The target was a YybH family protein from Actinomycetes.

Target sequence, possibly a single domain: MLDTVYEPEAVFVRRDGVRVSGAERRAANAGILALGRPIEVTPRQVHVAGDLALLIVDWSIEGHLAATATDVAKRGEDGLWRYVIDNPFGIDAP

Starting nanobody, numbered sequentially rather than by an antibody scheme: DVQLVESGGGLVQPGGSLRLSCAASESIVGTATLAWYRQGPGEQRELVAVIFSGGNINYADSVKGRFTISRDNAKNMVYLLMSNLRPEDTAVYYCNRQQRPPWGQGTQVTVSS

Folding the sequences together gives this model.
């Protein structure tokens, strides 16, 4: 299971292409968790340059939806990686 | 607009096989995540099989070992080979990108004992 920790200013790209952050991002995440369905995550590529990581990740929600995400994470001074861009539909977003 | 057209459904006895086809109107099969969904009578549409843009494949537990998704990028086609069919596989089958409207008309598969 992928651990996800978000930077406070992290951007989430919705399926309709609208970028959201803050409270709207948290609401979008909560909606997915409320489905209560298993999520499979398979990293396809991870590219690290210093404190930045580009992630290409295949994911699926059992019986519901599958897509390939293109995400960016940043390593903080505490050594923990956090998402700065969460783009779950990748280049297929409108 | 990319259009996805399903075909290949039919009536089949339990234990039988069918191959469904999905024709895309544009050259997207090698670069998009494409999936088969199905909707049985009175049921919600469910994801059955997916082929990710990078070539990885996942199946719903109910069809693992019986169904095979594949693609032919040159022909811009995605296929679903269904083997050892059961009455509970009866549904309209749809090919779609990430549950994006519009959905096609689908293709009916009926497994009748």
């Amino acid at each position: 299971m992928l651990d996800t920790v978000y930077e406070p200013e992290a951007v989430f790209v919705r399926r309709d292409g609208v970028r959201v952050s803050g409270a709207e991002r948290r609401a979008a995440n909560a909606g997915i968790l409320a489905l209560g369905r298993p999520i499979e995550v398979t990293p396809r590529q991870v590219h690290v340059a210093g404190d930045l990581a580009l992630l290409i990740v295949d994911w699926s929600i059992e019986g519901h939806l599958a897509a390939t995400a293109t995400d960016v994470a940043k390593r903080g001074e505490d050594g923990l990686w956090r998402y700065v861009i969460d783009n779950p539909f990748g280049i297929d977003a409108p | 607009d990319v259009q996805l057209v399903e075909s290949g459904g039919g009536l089949v006895q339990p234990g039988g096989s069918l191959r469904l086809s999905c024709a895309a109107s544009e050259s997207i099969v090698g670069t998009a995540t494409l999936a088969w969904y199905r909707q049985g009578p009175g049921e919600q549409r469910e994801l059955v099989a997916v082929i990710f843009s990078g070539g990885n494949i996942n199946y719903a537990d109910s069809v693992k070992g019986r169904f095979t998704i594949s693609r032919d990028n040159a022909k811009n086609m995605v296929y679903l080979l269904m083997s050892n069919l059961r009455p509970e596989d009866t549904a309209v089958y749809y090919c779609n990108r990430q549950q994006r409207p519009p959905w096609g008309q689908g293709t009916q598969v009926t497994v009748s004992s």

All structures and binding outcomes here were computed predictions, not experimental measurements.

## Mutant 1

Together, p.Phe52Tyr and p.Gly54Ile were predicted to diminish binding relative to the starting design, the initial reference. In the binder's CDR2, Phe52 had rested against the target's Asp58, Trp59, Ala66 and Ala67, while Gly54 grazed target Arg44. The added hydroxyl or the branched side chain may have crowded this region, but the mutant could not be placed reliably.

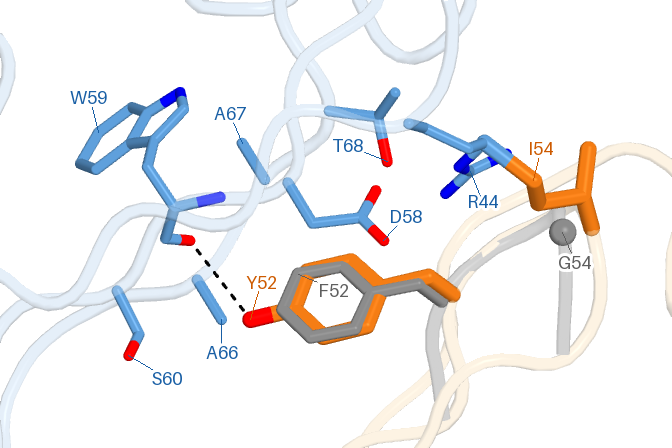
Substitutions p.Phe52Tyr and p.Gly54Ile, with old side chains gray, new ones orange, and target residues including Arg44, Asp58 and Trp59 blue. Throughout, dashed lines are the polar contacts of just the one model drawn; only those that persist from model to model count as bonds in the text.

## Mutant 2

Predicted affinity decreased with p.Phe52Leu and p.Gly54Lys, and the binding mode became uncertain. Leucine offered no flat ring to lay against the target, and lysine brought a positive charge near target Arg44. Either could have been responsible.

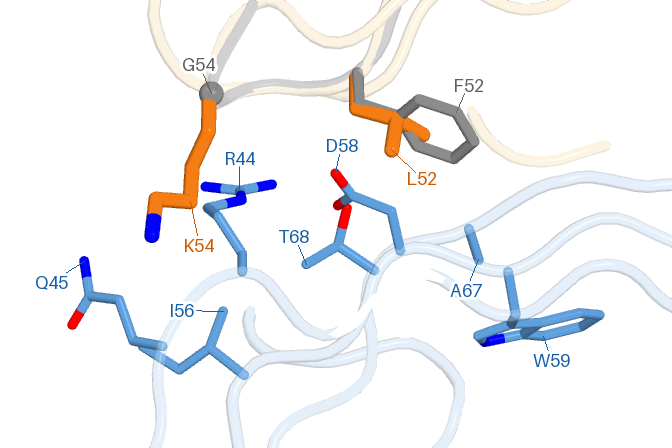
Substitutions p.Phe52Leu and p.Gly54Lys laid onto the reference pose, with target Arg44, Asp58 and Trp59.

## Mutant 3

In CDR1, p.Thr33Glu had a negative predicted effect. The binder's threonine had hydrogen-bonded to target Thr68, whereas the glutamate mutant found no dependable orientation. A longer, charged side chain was probably a poor substitute for a compact hydroxyl-bearing one.

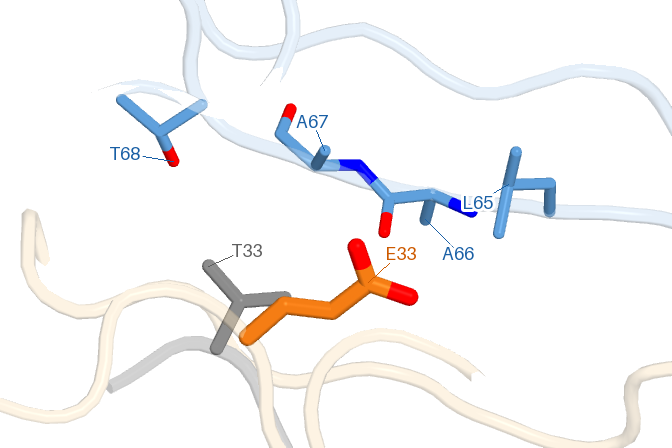
Substitution p.Thr33Glu laid onto the reference pose, with target Ala66, Ala67 and Thr68.

## Mutant 4

The pair p.Thr33Val and p.Ser53Ala was expected to reduce affinity. Each removed a hydroxyl from a hydrogen-bonding residue: binder Thr33 had engaged target Thr68, and Ser53 in CDR2 had engaged target Arg44. Losing polar partners was a plausible cause, though the unreliable model could not separate the two substitutions.

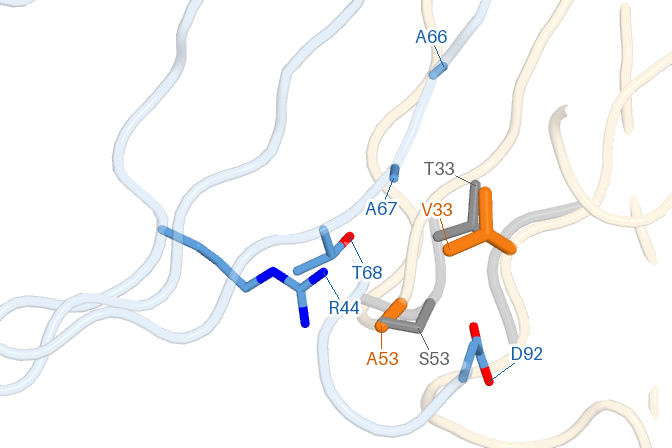
Substitutions p.Thr33Val and p.Ser53Ala laid onto the reference pose, with target Arg44 and Thr68.

## Mutant 5

On its own, p.Ser53Glu was predicted to diminish binding. Glutamate might in principle have turned the serine's hydrogen bond to target Arg44 into a salt bridge, but no convincing complex emerged. Complementary charge was apparently not enough here.

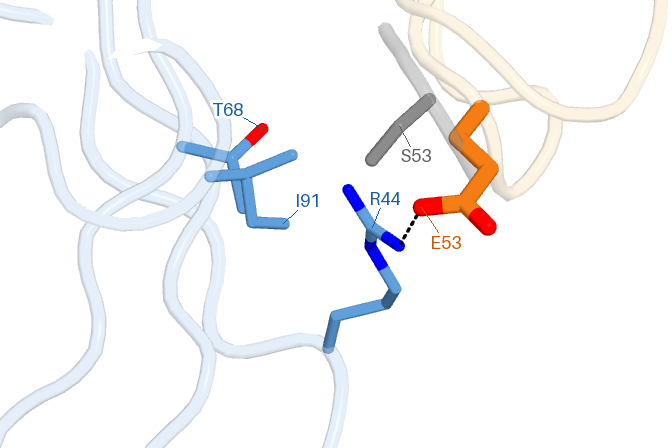
Substitution p.Ser53Glu, with target Arg44, Thr68 and Ile91.

## Mutant 6

With p.Asn58Val in CDR2, predicted affinity was essentially unchanged, and the reference was retained. The binder's asparagine had hydrogen-bonded to target Glu40 and Ser60, which valine only brushed. Binder Asn56 also lost its bond to target Asp58. These polar contacts therefore seemed to contribute little overall.

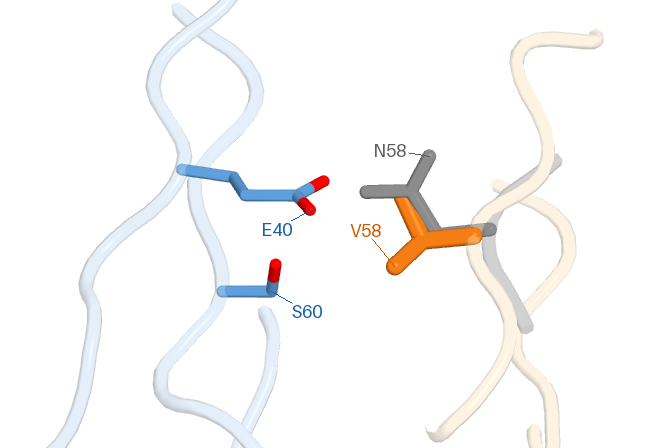
Substitution p.Asn58Val, with target Glu40 and Ser60.

## Mutant 7

The predicted effect of p.Gly54Leu was negative. Glycine had made only a glancing contact with target Arg44, yet leucine left the docking in doubt. As with isoleucine and lysine earlier, there may have been no room for a large side chain, or CDR2 may have needed glycine's backbone freedom.

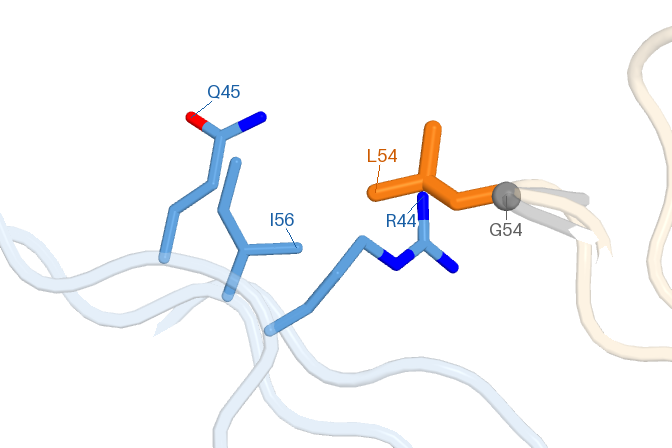
Substitution p.Gly54Leu laid onto the reference pose, with target Arg44, Gln45 and Ile56.

## Mutant 8

Combining p.Phe52Ile with p.Gln98Met lowered predicted affinity. Gln98, in the binder's CDR3, had lain against target Ala67, Phe89 and Asp92, hydrogen-bonding to Asp92 and, through its own backbone, to Arg15. Methionine lacked the polar amide and isoleucine lacked the ring of Phe52. With no trustworthy placement, neither could be singled out.

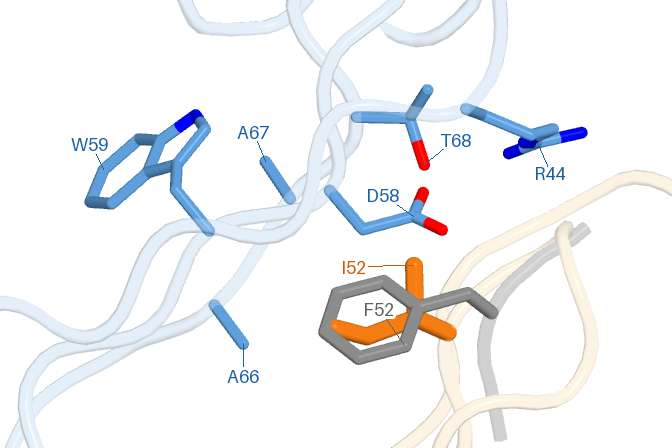
Substitution p.Phe52Ile, with target Asp58, Trp59, Ala66 and Ala67.

## Mutant 9

Substitutions p.Val50Ile and p.Arg97Asn were expected to reduce affinity. Val50 in CDR2 had sat against target Ala66, and Arg97 in CDR3 had just reached target Asp92. Isoleucine may have overfilled a snug contact, or asparagine may have forfeited a charge attraction; the model was too uncertain to say.

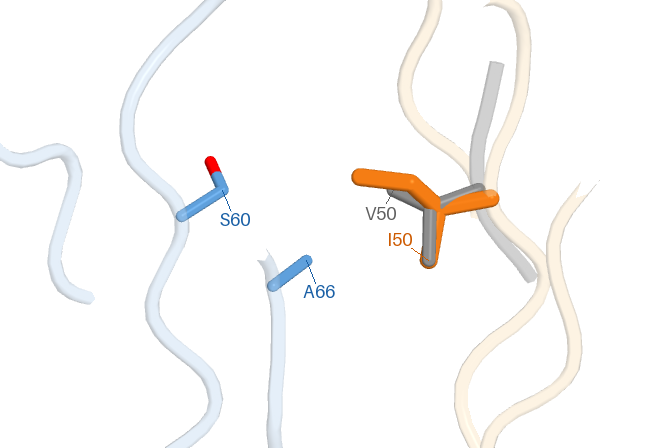
Substitution p.Val50Ile, with target Ser60 and Ala66.

## Mutant 10

Predicted affinity fell with p.Ser53Arg. A long cationic side chain replaced the hydroxyl that had bonded to target Arg44, and the complex was no longer well defined. Repulsion was possible, but glutamate had also been unfavorable, suggesting a need for serine's particular size and hydrogen bonding.

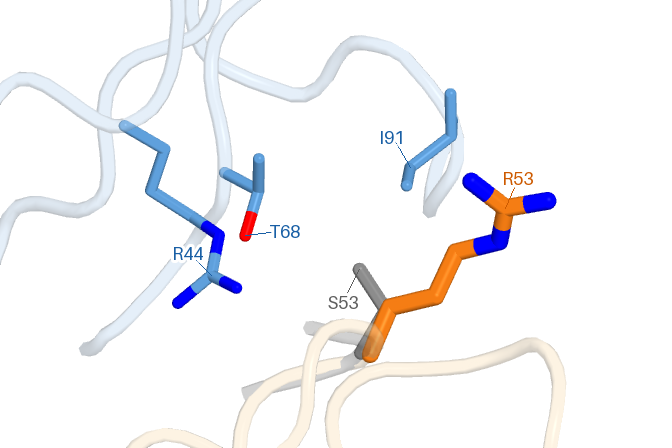
Substitution p.Ser53Arg, with target Arg44, Thr68 and Ile91.

## Mutant 11

For p.Asn56Ser with p.Asn58Ser, the predicted effect was about neutral, so the reference stood. Binder Ser56 kept the hydrogen bond to target Asp58, while binder Ser58 gave up those to Glu40 and Ser60 and only skimmed them. As with valine, the bonds from position 58 appeared dispensable.

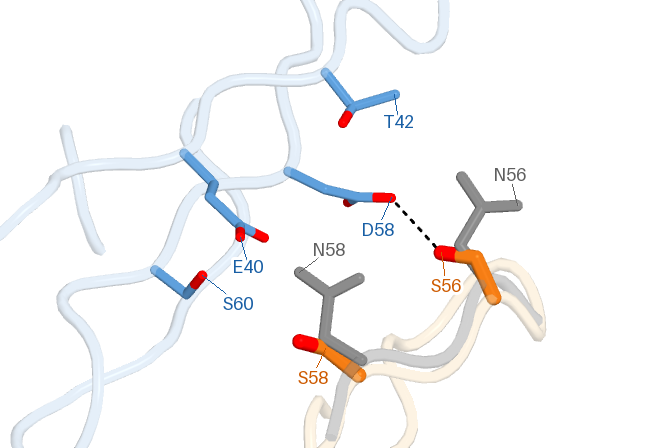
Substitutions p.Asn56Ser and p.Asn58Ser, with target Glu40, Asp58 and Ser60.

## Mutant 12

The single substitution p.Phe52Met was predicted to diminish binding. Methionine preserved hydrophobicity, but no reliable arrangement replaced the phenylalanine's packing across target Asp58, Trp59, Ala66 and Ala67. This isolated position 52 and suggested that the rigid ring's shape mattered.

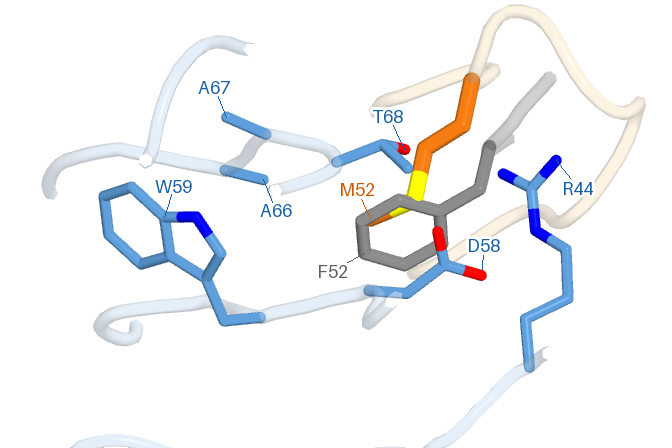
Substitution p.Phe52Met, with target Asp58, Trp59, Ala66 and Ala67.

## Mutant 13

In CDR3, p.Gln98Asn and p.Arg100Ile were predicted to boost binding, and this mutant became the reference. The shorter Asn98 kept its backbone bond to target Arg15 and its contact with Phe89, no longer leaned on Ala67 or Asp92, and hydrogen-bonded to the Asp92 backbone. Ile100 lost the arginine's bond to that backbone but still rested on target Pro94. A nonpolar side chain plausibly suited the proline ring, although the gain belonged to the pair.

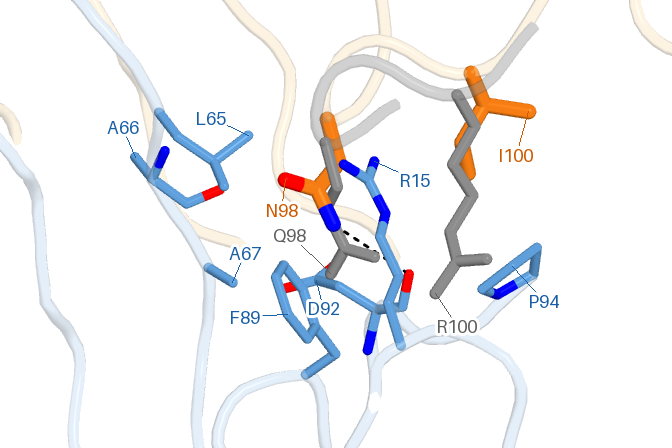
Substitutions p.Gln98Asn and p.Arg100Ile, with target Arg15, Phe89, Asp92 and Pro94.

## Mutant 14

Predicted affinity increased with p.Asn98Ser and p.Gln99Lys, and both were carried forward alongside Ile100. Ser98 retained the backbone bond to target Arg15 but traded the Phe89 and Asp92 contacts for a hydrogen bond to the Ala66 backbone. Like the glutamine, Lys99 bonded to the backbone of target His64 and lay along Leu65, and it added a bond to the His64 side chain. Together they may have fastened CDR3 more closely to this target strand.

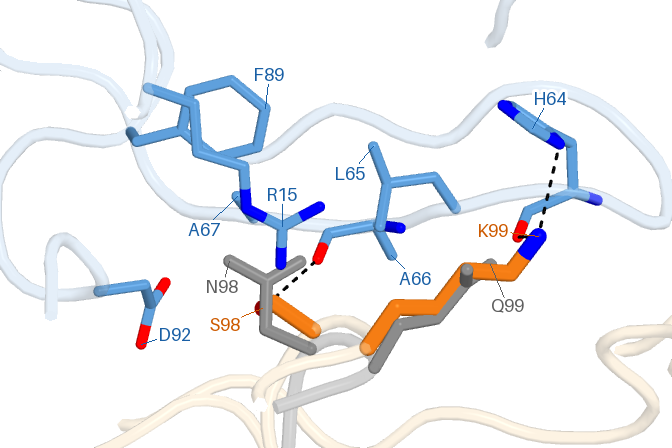
Substitutions p.Asn98Ser and p.Gln99Lys, with target Arg15, His64, Leu65 and Ala66.

## Mutant 15

The predicted effect of p.Arg97Tyr with p.Ile100Phe was strongly negative. Binder Arg97 had lightly touched target Arg15, Ile91, Asp92 and Ala93, while Ile100 covered Pro94. The mutant had no credible docking, perhaps because the rings were awkward against these loops or because the charge near Asp92 was gone.

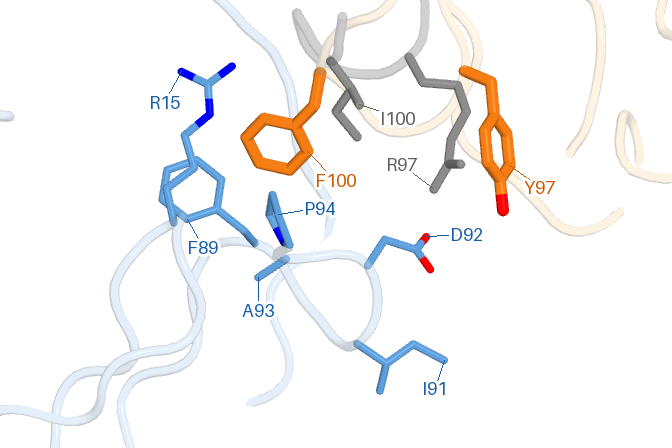
Substitutions p.Arg97Tyr and p.Ile100Phe, with target Arg15, Asp92, Ala93 and Pro94.

## Mutant 16

Together, p.Ser53Ala and p.Asn56Ser were expected to reduce affinity sharply. The binder's hydrogen bonds to target Arg44 and Asp58, respectively, both dwindled to marginal contacts. Earlier tolerance of Ser56 pointed toward the missing Ser53 hydroxyl, but Ser56 had then kept its bond, in a different background, so the attribution remained tentative.

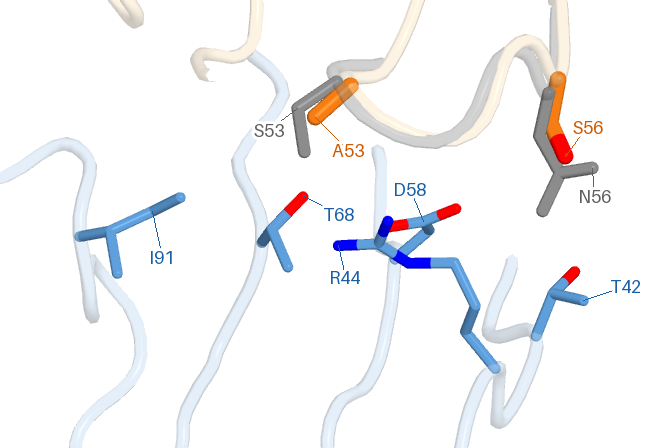
Substitutions p.Ser53Ala and p.Asn56Ser, with target Arg44 and Asp58.

## Mutant 17

Predicted affinity decreased greatly with p.Phe52Asn and p.Lys99Trp, and the binder's position became unclear. Asparagine put a small polar group where the phenyl ring had met target Trp59 and its neighbors. Tryptophan lacked the flexible reach and amine with which lysine had engaged target His64. Either loss could have explained the drop.

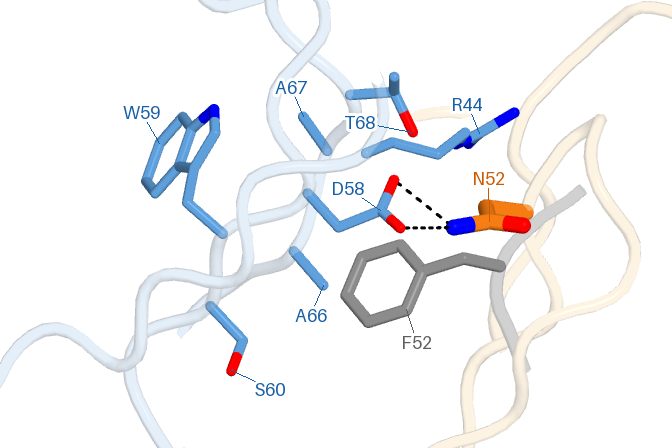
Substitution p.Phe52Asn, with target Asp58, Trp59, Ala66 and Ala67.

## Mutant 18

Alone, p.Ser53Asp was predicted to diminish binding substantially. Although shorter than glutamate and opposite in charge to target Arg44, aspartate yielded no dependable complex. With the alanine, glutamate and arginine mutants, this suggested that the contact called for a small, neutral hydroxyl group.

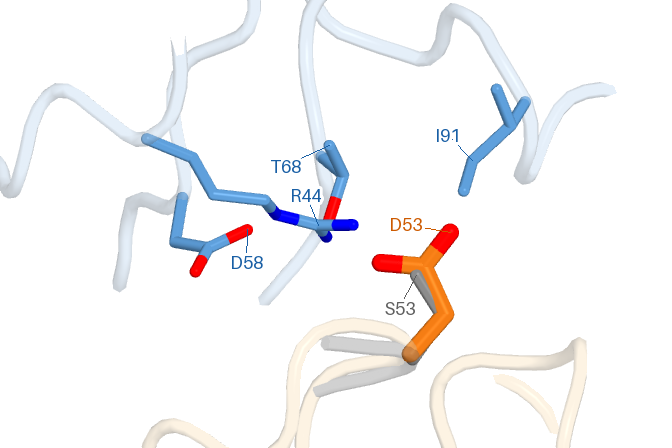
Substitution p.Ser53Asp laid onto the reference pose, with target Arg44, Asp58 and Thr68.

## Mutant 19

In CDR1, p.Ala32Tyr was expected to enhance affinity, and it was kept. Alanine had grazed target Asp92, and tyrosine made only light contact with Ile91 and Asp92, which hardly explained the gain. Binder Arg97, however, now hydrogen-bonded to the backbone of target Asp92 and Ala93. The ring may have acted indirectly, helping CDR3 settle against this loop.

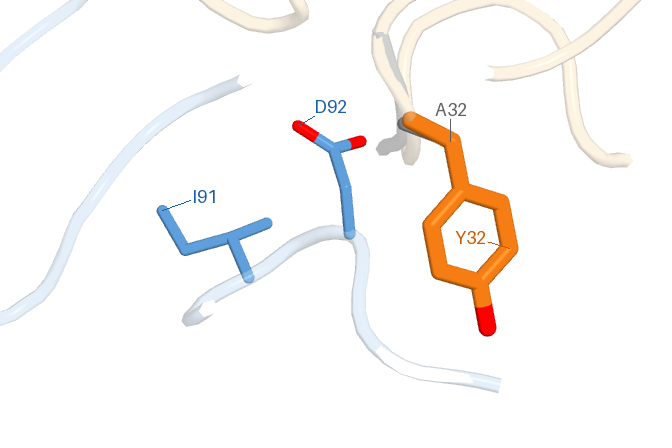
Substitution p.Ala32Tyr, with target Ile91 and Asp92.

## The final design

Mutant 19 was the best overall, with a confidently modelled interface and predicted affinity far above the start. It carried p.Ala32Tyr, p.Gln98Ser, p.Gln99Lys and p.Arg100Ile.

Final sequence: DVQLVESGGGLVQPGGSLRLSCAASESIVGTYTLAWYRQGPGEQRELVAVIFSGGNINYADSVKGRFTISRDNAKNMVYLLMSNLRPEDTAVYYCNRSKIPPWGQGTQVTVSS

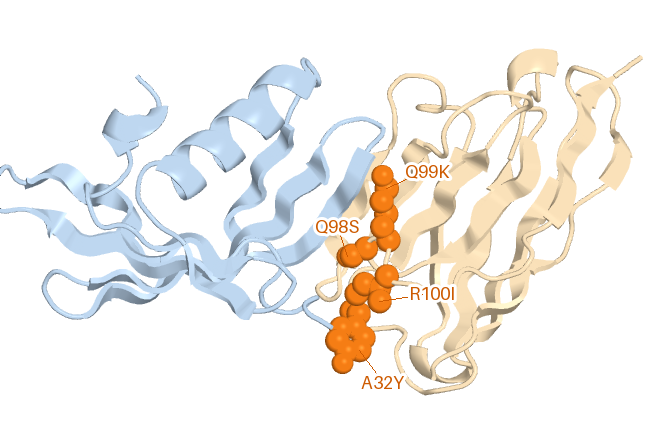
The whole final complex, with the target pale blue, the binder pale orange and side chains differing from the start as orange spheres.

## What the target wanted

In CDR2, the predictions favored the original residues: Phe52 with its ring across target Asp58, Trp59, Ala66 and Ala67, Ser53 bonded to Arg44, and glycine at 54. Binder position 58 was more forgiving, accepting valine or, alongside Ser56, serine. Binder Val50 stayed against target Ala66, and Thr33 ended up touching Ala66 and bonding to Asp92. Framework Leu47, never varied, lay along target Gly63, His64 and Leu65, with a backbone bond to Gly63.

The predicted gains came from CDR3 and CDR1. The favored combination had a small polar residue at 98 bonding to the target's Ala66 backbone, lysine at 99 reaching His64, and an aliphatic residue at 100 on Pro94, with the backbone of 98 and 99 engaging Arg15. Tyrosine at 32 accompanied the bonding of binder Arg97 to the target's Asp92 and Ala93 backbone.

The predictions argued against replacing Phe52, putting charge at 33 or 53, or adding bulk at 54. Less certainly, since these were tested only in pairs, they disfavored removing the hydroxyls at 33 and 53, replacing Arg97, or putting aromatic rings at 99 and 100.